# A nanobody on the helix ends and loops of a Halovenus HTH domain-containing protein

## The target surface and the starting contacts

The surface covered here is a mixed one: two helix ends, the loops that follow them, and a strip near the C-terminus of the chain. It belongs to an HTH domain-containing protein from Halovenus, and the sequence shown may be one domain of it. The binder is a nanobody. Structures and binding changes alike are the output of computational models; none of them has been measured. Residues are numbered sequentially along each chain as shown.

Target: MSEHGRETTYGLEDVTAVFEAREDYAEPLTATEVADELGCSRRTALNKLHDLESETDLTSKTVGARSRVWWIPVHV

Starting nanobody: QVQLVESGGGLVQAGGSLRLSCAASGRAFGLAITGWFRQAPGKEREFVAAIILNDGSTYYADSVKGRFTISRDNAKNTVYLQMNSLKPEDTAVYYCAAAVLLSRDFTGPSGYSYWGQGTQVTVSS

Backbone model:
Amino acid sequence: MSEHGRETTYGLEDVTAVFEAREDYAEPLTATEVADELGCSRRTALNKLHDLESETDLTSKTVGARSRVWWIPVHV
Amino acid sequence: QVQLVESGGGLVQAGGSLRLSCAASGRAFGLAITGWFRQAPGKEREFVAAIILNDGSTYYADSVKGRFTISRDNAKNTVYLQMNSLKPEDTAVYYCAAAVLLSRDFTGPSGYSYWGQGTQVTVSS
Repeated sequence: MSEHGRETTYGLEDVTAVFEAREDYAEPLTATEVADELGCSRRTALNKLHDLESETDLTSKTVGARSRVWWIPVHV
Repeated sequence: QVQLVESGGGLVQAGGSLRLSCAASGRAFGLAITGWFRQAPGKEREFVAAIILNDGSTYYADSVKGRFTISRDNAKNTVYLQMNSLKPEDTAVYYCAAAVLLSRDFTGPSGYSYWGQGTQVTVSS
């Protein structure tokens, strides 16, 4: 109950806030870094990041062989 | 992170004009979009207009197209809504809204993270 219920209370605005708390909005973050900030599992953070990327212009890129990072695109 | 303050509302006769301003402060340089919504008593908040800040693209609800113009001041973090040919049905509280992430459905209020307090526009017949 508590673990599942707590994970289901994280909305897309909570994920967005993780990026907005950075000194630079465009700072790339991994799913693990987002999970640590939210206090949730990496799998939960990853699912939320995919959802946010599908609904907004949140951007991601694979770095190296197996890492993925997300960031808020900067308008220059 | 971003604060929005609307101004320019008031009472105007039908056929008149008003210009609303939305001043953004804080980390406003990161905004991707600013929009205007309005809410009449007993109704849902409805989309009016939006401007995408990197390229200046503008979008309008059908009910205001040709009468309202959204624009921005390049020198300031301010977006304007010029409302011409006002009708009694334009009476509402007008809200400025903004987001740092551009939603694919920016005509809905859920795509915006920051909201002003609203400014009343009343159009008398």

On the target, T16 and E20 lie in one helix, which runs into the loop R22, E23, D24 and Y25. L52, E53, S54 and E55 lie in another, followed by the loop residues T56, D57 and L58. I72 and H75 come from a further loop. The surface therefore offers acidic side chains, exposed backbone, and an apolar patch around L52, L58 and I72.

In the starting model, binder CDR1 places R27 at the E20–Y25 stretch and A32 against H75. CDR3 supplies the rest: V100 meets E20 and Y25, L101 covers the apolar patch, L102 pairs with D57, R104 reaches the E53–T56 backbone, and Y114 contacts E20.

## A32, R104 and the CDR3 contacts

The first mutant carries A32→Y in CDR1. The alanine is a small apolar residue resting against target H75. The modelled interaction gets much weaker, and the running best remains the starting design. The tyrosine has no reliably predicted position, so its contacts cannot be read. Its much larger side chain probably does not fit where alanine did.

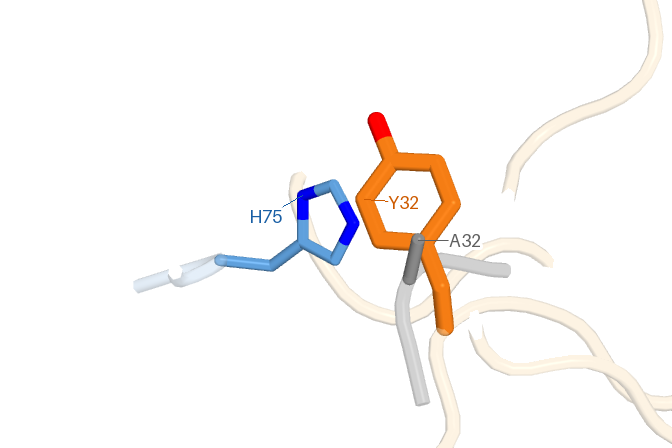
Binder A32→Y beside target H75, with the old side chain in gray, the new one in orange and the target residue in blue. Dashes in these pictures mark polar contacts in a single prediction; the text counts only contacts that most of the models share.

The next mutant combines R104→K and G111→A, both in CDR3. R104 hydrogen-bonds through its side chain to the backbone of target E53, S54 and T56, lies against E55, and shares a backbone-to-backbone bond with E55. G111 has no steady contact. Together the changes are predicted to be neutral, and they are not carried forward. K104 keeps the E55 backbone pairing and a side-chain bond to the S54 backbone, while A111 still touches nothing steadily. The retained positive charge near E53 and E55 may be why so little is lost.

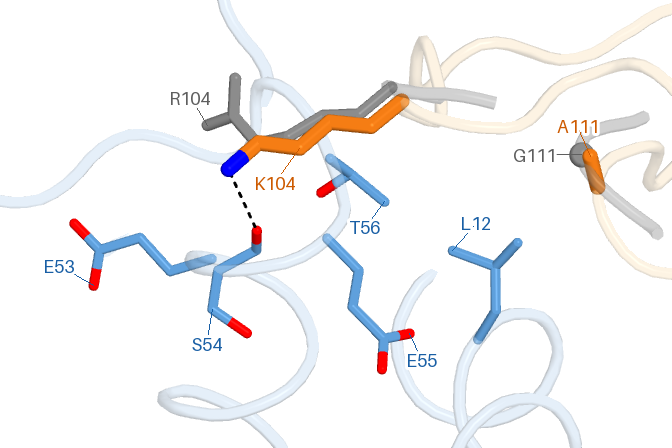
Binder R104→K and G111→A, with target L12, E53, S54, E55 and T56.

L101→I and Y114→G come together in the following mutant. L101 covers target T16, L52, T56, L58 and I72; Y114 packs against E20 and hydrogen-bonds to it. This pair is predicted to be deleterious, leaving the running best unchanged. Neither new residue is placed with confidence. Glycine has no side chain with which to replace the tyrosine's contacts, but the pair does not show how much of the loss belongs to each change.

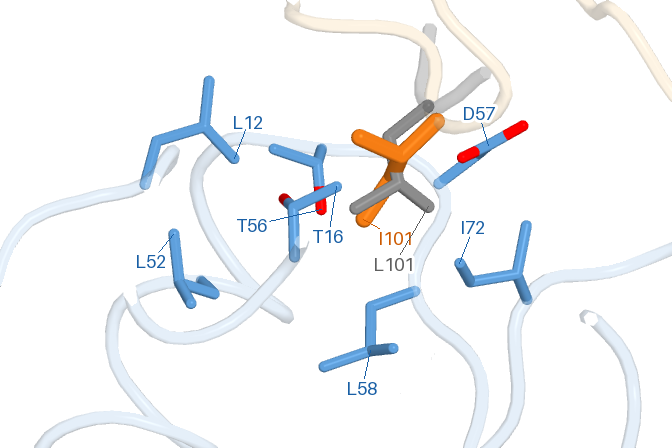
Binder L101→I, with target T16, L52, T56, D57, L58 and I72 among the residues drawn.

L102→A is tested alone. L102 bonds to target D57 through its own backbone and also packs its side chain there. The modelled interaction gets weaker, and leucine stays. A102 keeps the backbone bonds but loses the side-chain packing, so the shorter side chain is the likely source of the loss.

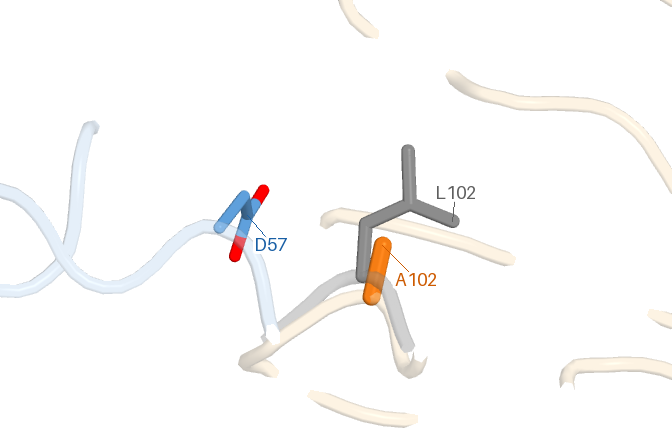
Binder L102→A at target D57.

A32→L returns to the CDR1 position against H75, this time with an apolar replacement. It is predicted to be strongly deleterious, and A32 is kept. L32 has no dependable placement. Leucine shares alanine's apolar character, so size is the more likely obstacle, which also fits the tyrosine result.

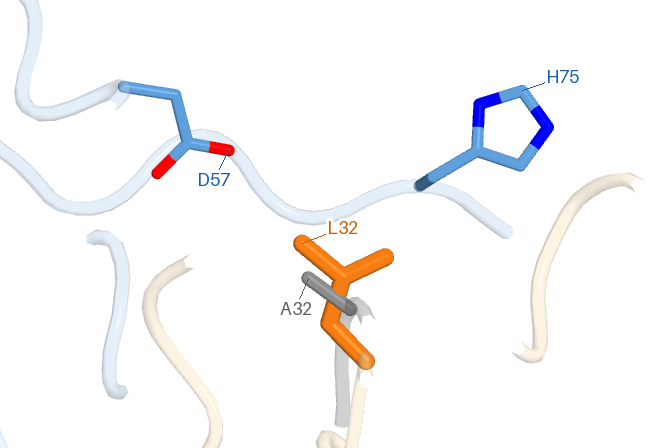
Binder A32→L, with target D57 and H75.

## L101, L102 and the apolar patch

Two neighbours change at once in the next mutant: L101→R and L102→F. In the running best, L101 covers the patch of T16, L52, T56, L58 and I72, while L102 holds D57 through backbone bonds and side-chain packing. A much weaker modelled interaction results, and neither change is kept. Neither residue has a confident position. A charged arginine is poorly suited to an apolar patch, which may account for part of the loss; the share due to phenylalanine is unknown.

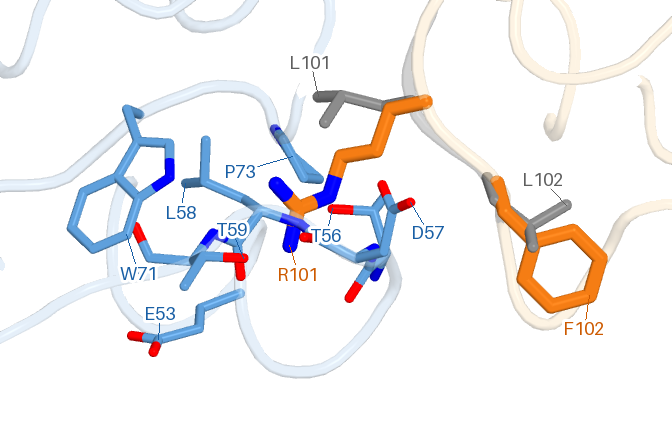
Binder L101→R and L102→F laid onto the earlier design's pose, with target E53, T56, D57, L58, T59, W71 and P73.

L101→V isolates a milder change at the same patch. The leucine's contacts are those just described. Valine is predicted to be deleterious here, and the running best stands. V101 still packs on T16, T56 and I72 but no longer reaches L52 or L58. Being one carbon shorter, it probably fills the patch less completely.

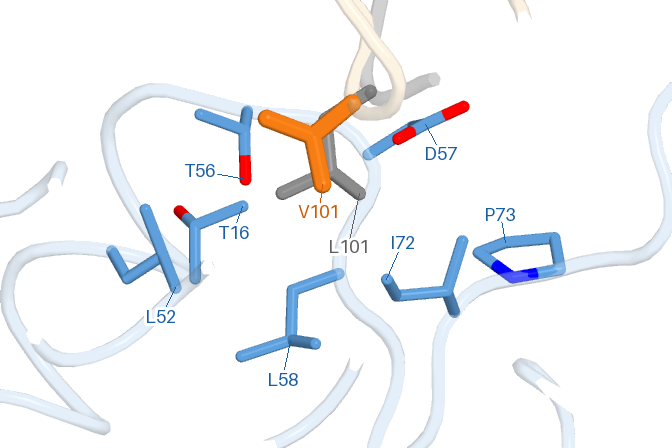
Binder L101→V, with target T16, L52, T56, D57, L58, I72 and P73.

V100→S and R104→V are then made together. V100 packs on target E20 and Y25; R104 bonds to the backbone of E53, S54 and T56 and lies along E55. The modelled interaction gets much weaker, so both original residues remain. Neither replacement is confidently placed. Valine cannot supply arginine's charge or side-chain hydrogen bonds, a plausible part of the loss, though the effect of serine is not separated from it.

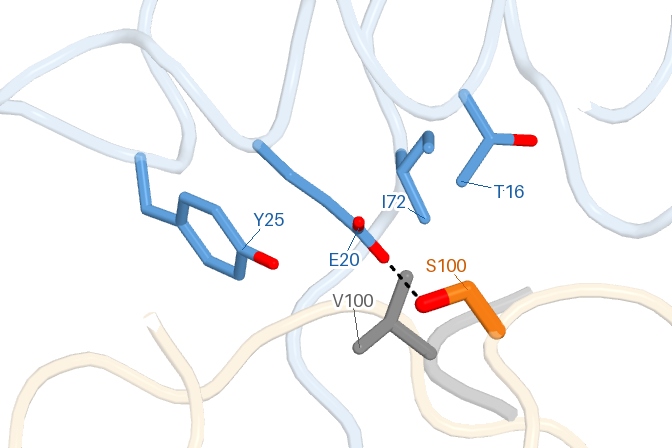
Binder V100→S, with target T16, E20, Y25 and I72.

## The E20–Y25 stretch

R27→E reverses the charge of a CDR1 side chain. R27 hydrogen-bonds to the backbone of target E20, R22 and E23 and packs on Y25. The change is predicted to be deleterious and is not carried forward. E27 bonds to Y25 and still packs on it, and the backbone of binder Q1 gains a bond to Y25, but the side-chain bonds to the target backbone are gone. A negative charge close to E20, E23 and D24 is probably unfavourable.

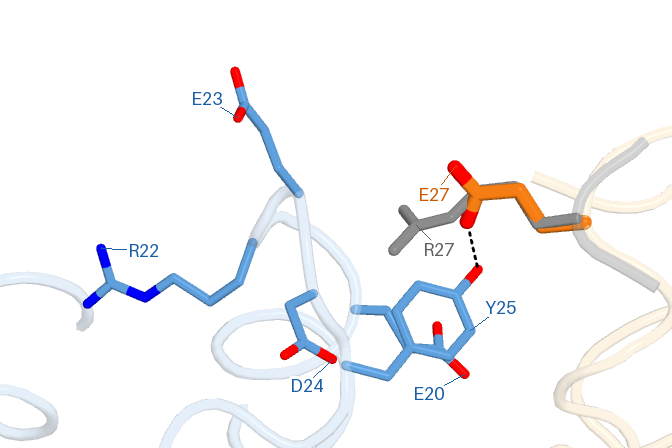
Binder R27→E, with target E20, R22, E23, D24 and Y25.

V100→A trims the CDR3 side chain that packs on target E20 and Y25. It is predicted to be beneficial, and A100 joins the running best. The alanine keeps its contact with Y25 and gives up the one with E20. Contact between an apolar side chain and a charged one may be cheap to lose, but the contacts alone do not explain a gain.

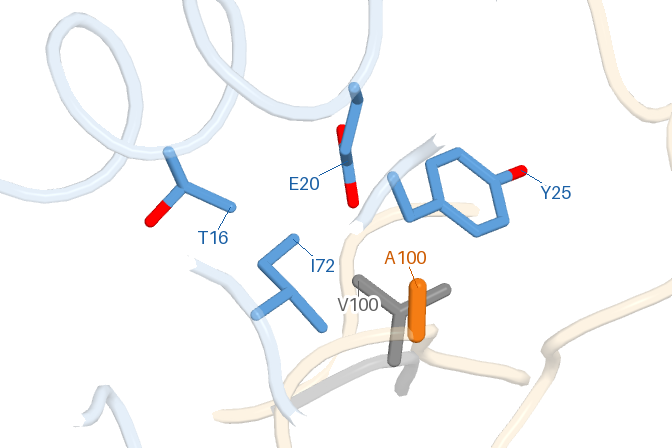
Binder V100→A, with target T16, E20, Y25 and I72.

Built on that design, the next mutant pairs R27→Y with L31→N, both in CDR1. R27 now bonds through its side chain to the backbone of E20, R22 and E23, bonds to Y25 through its own backbone, and packs on E23 and Y25. L31 makes only slight contact with H75. The modelled interaction gets weaker, and the running best is retained. Neither Y27 nor N31 keeps a steady target contact. The loss of arginine's hydrogen bonds is a likely contributor, although the two changes are not tested apart.

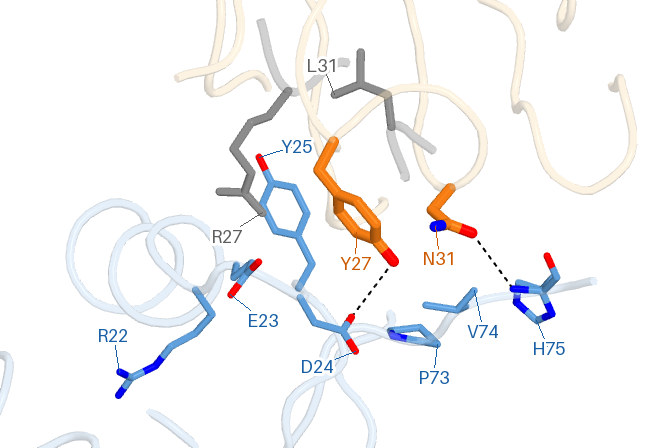
Binder R27→Y and L31→N, with target R22, E23, D24, Y25, P73, V74 and H75.

## CDR3 at T56, D57 and the apolar patch

L102→Q and R104→W are introduced as a pair. L102 has its backbone bonds and side-chain packing at D57; R104 bonds to the backbone of S54 and T56, packs on E55 and pairs with it backbone to backbone. Together they are predicted to be deleterious, and neither is adopted. Q102 keeps the backbone bonds without the packing. W104 spreads over E55, T56 and D57 and still bonds to the T56 backbone, but not to that of S54; elsewhere, R27 loses its bond to the E20 backbone. Tryptophan lacks arginine's positive charge, which may matter beside these acidic residues.

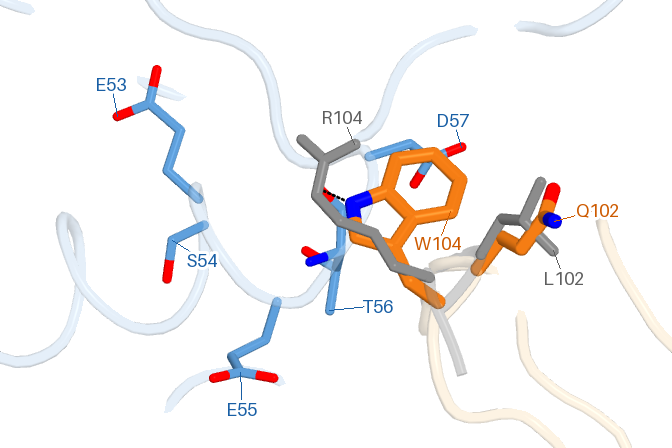
Binder R104→W and L102→Q, with target E53, S54, E55, T56 and D57.

L101→Y places an aromatic residue at the apolar patch, where leucine packs on T16, L52, T56, D57, L58 and I72. The modelled interaction becomes much weaker, and L101 is kept. Y101 has no trustworthy position. Its bulk and polar hydroxyl are both plausible reasons for a poor fit.

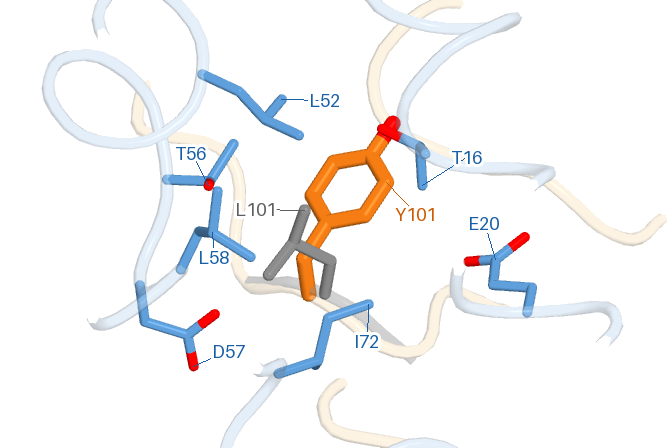
Binder L101→Y, with target T16, E20, L52, T56, D57, L58 and I72.

L101→V is now tried again, with A100 beside it rather than V100. The leucine's contacts are the same as in the previous mutant. In this setting valine is predicted to be strongly deleterious, and the running best does not change. V101 holds only T56 and I72, losing T16, L52, D57 and L58. The shorter side chain again offers a likely reason, and the loss of contact is broader than before.

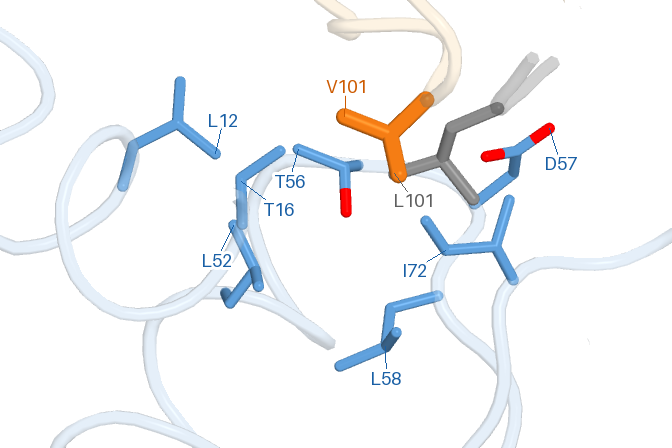
Binder L101→V, with target L12, T16, L52, T56, D57, L58 and I72.

## CDR1 and CDR2 around Y25 and H75

F29→S in CDR1 accompanies N54→S in CDR2. F29 only grazes target Y25, whereas N54 packs on H75 and V76. The pair is predicted to be beneficial, and both serines enter the running best. S29 has no steady contact, and S54 touches H75 and V76 only lightly. Contacts thin out while the prediction improves, so they do not explain the gain, nor can it be assigned to either serine.

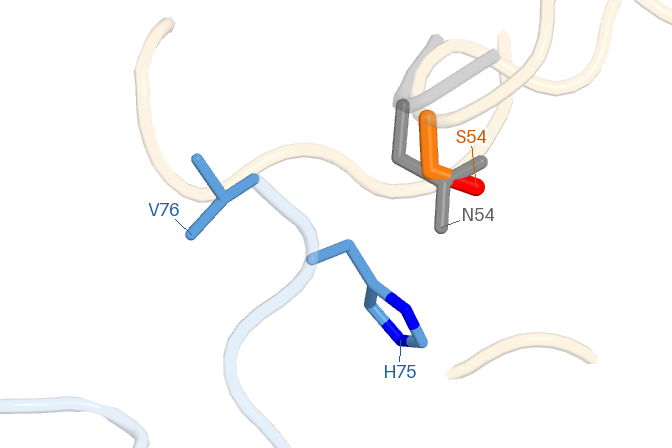
Binder N54→S, with target H75 and V76.

R27→S and L102→D are combined next. R27 bonds to the backbone of E20 and R22 and packs on Y25; L102 holds D57 by its backbone and packs there. The outcome is a much weaker modelled interaction, and neither change is retained. Both new residues lack a confident placement. An aspartate facing D57 brings like charges together, a likely problem, but the contribution of S27 remains unresolved.

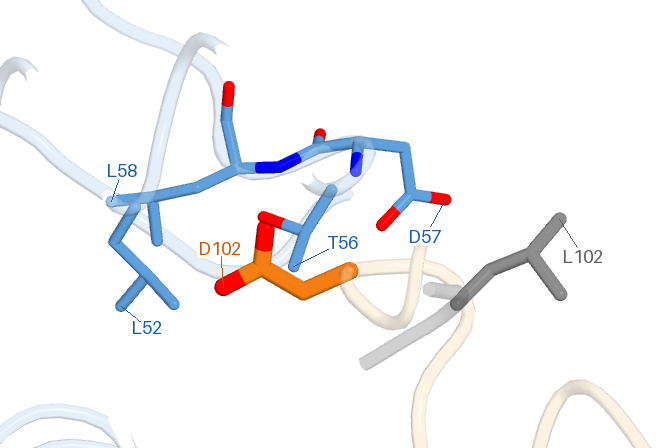
Binder L102→D laid onto the earlier design's pose, with target L52, T56, D57 and L58.

S54→K replaces the small CDR2 serine that lightly touches H75 and V76. This is predicted to be deleterious, and serine remains. K54 packs more firmly on H75, but its contact with V76 disappears. The contacts give no clear reason for the loss; the cost of placing a long, charged side chain here is one possibility.

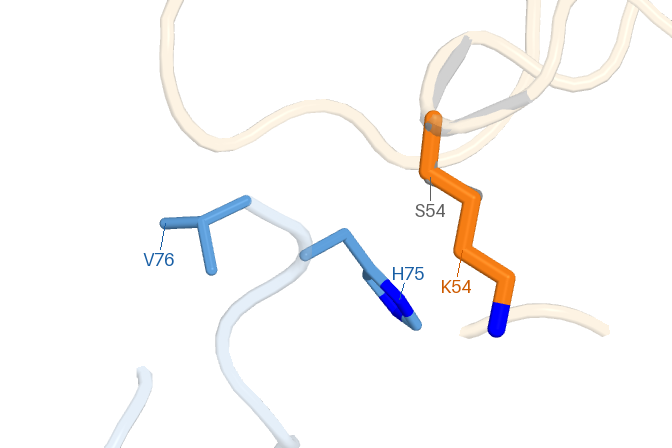
Binder S54→K, with target H75 and V76.

R27→Q removes the charge at this CDR1 position but keeps a polar side chain. The arginine bonds to the backbone of E20 and R22 and packs on Y25. The change is predicted to be beneficial, and Q27 is carried forward. Glutamine bonds to the backbone of R22 and E23 and still packs on Y25, while binder A100 gains contact with I72. Glutamine can evidently do this work in the model without a charge, though why it should surpass arginine is not clear from the contacts.

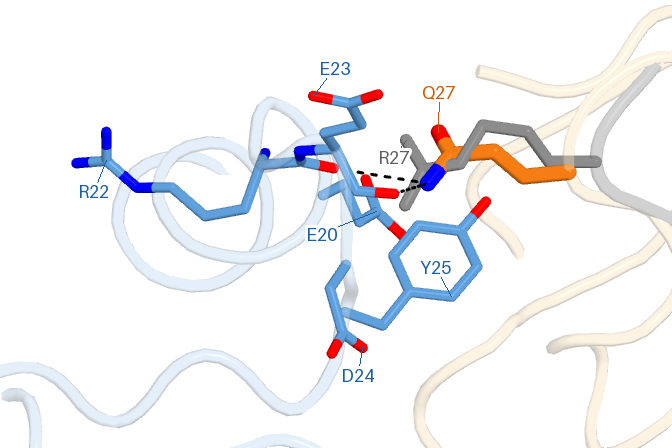
Binder R27→Q, with target E20, R22, E23, D24 and Y25.

S54→Y and A100→G are made together. S54 packs on H75; A100 packs on Y25 and I72 and bonds to H75 through its backbone. The modelled interaction gets much weaker, so S54 and A100 both stay. Neither new residue is placed reliably. Glycine lacks the methyl group that alanine packs on the target, and tyrosine is far bulkier than serine; either could contribute, and the pair cannot separate them.

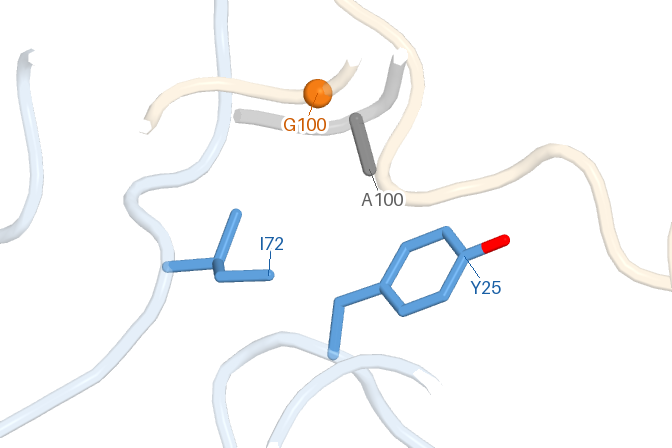
Binder A100→G laid onto the earlier design's pose, with target Y25 and I72.

## The final design

The best design carries R27→Q, F29→S, N54→S and V100→A. Its modelled interaction is much stronger than that of the starting nanobody, and its interface is predicted with confidence.

Final nanobody: QVQLVESGGGLVQAGGSLRLSCAASGQASGLAITGWFRQAPGKEREFVAAIILSDGSTYYADSVKGRFTISRDNAKNTVYLQMNSLKPEDTAVYYCAAAALLSRDFTGPSGYSYWGQGTQVTVSS

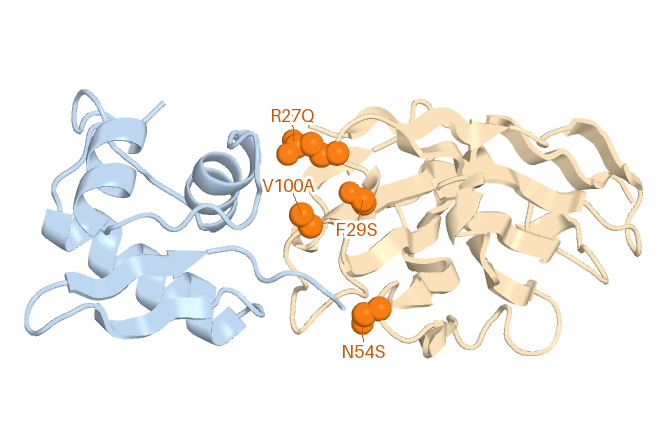
The whole final complex, with the target in pale blue, the binder in pale orange, and the side chains that differ from the start as orange spheres.

## What this target wants from a binder

The predictions favor a leucine at 101 above all, because it covers T16, L52, T56, D57, L58 and I72 together. Valine alone falls short in both settings, and tyrosine alone does worse still than valine's first trial. Isoleucine and arginine also appear only in losing mutants, but each with a partner. Beside it, L102 is best kept: its backbone holds D57, and the alanine change suggests that the side chain matters too. Phenylalanine, glutamine and aspartate fail there only in combination.

At 104, a positively charged side chain that can reach the S54 and T56 backbone suits the acidic surroundings. Lysine is tolerated alongside G111→A, while valine and tryptophan occur only in weaker pairs. Position 100 favors alanine over valine; serine and glycine remain unresolved because each was tested with another change.

Position 27 favors a neutral, polar side chain that bonds to the R22 and E23 backbone and packs on Y25. Glutamate is disfavored, and tyrosine and serine lose only in pairs. Against H75, position 32 calls for something as small as alanine, since both larger residues tested alone are strongly disfavored. Serine at 54 is preferred to lysine, but its advantage over asparagine is tied to F29→S. In the final model, Q1, S113 and Y114 add contacts at E20 and Y25. Q1 and S113 are never varied, and Y114 is changed only together with L101, so their individual value remains open.

The main things to avoid are bulk at 32, a poor fit to the apolar patch at 101, and negative charge near E20, E23 and D24. More contact is not a sufficient guide: V100→A and the serine pair are predicted to help while touching less of the target.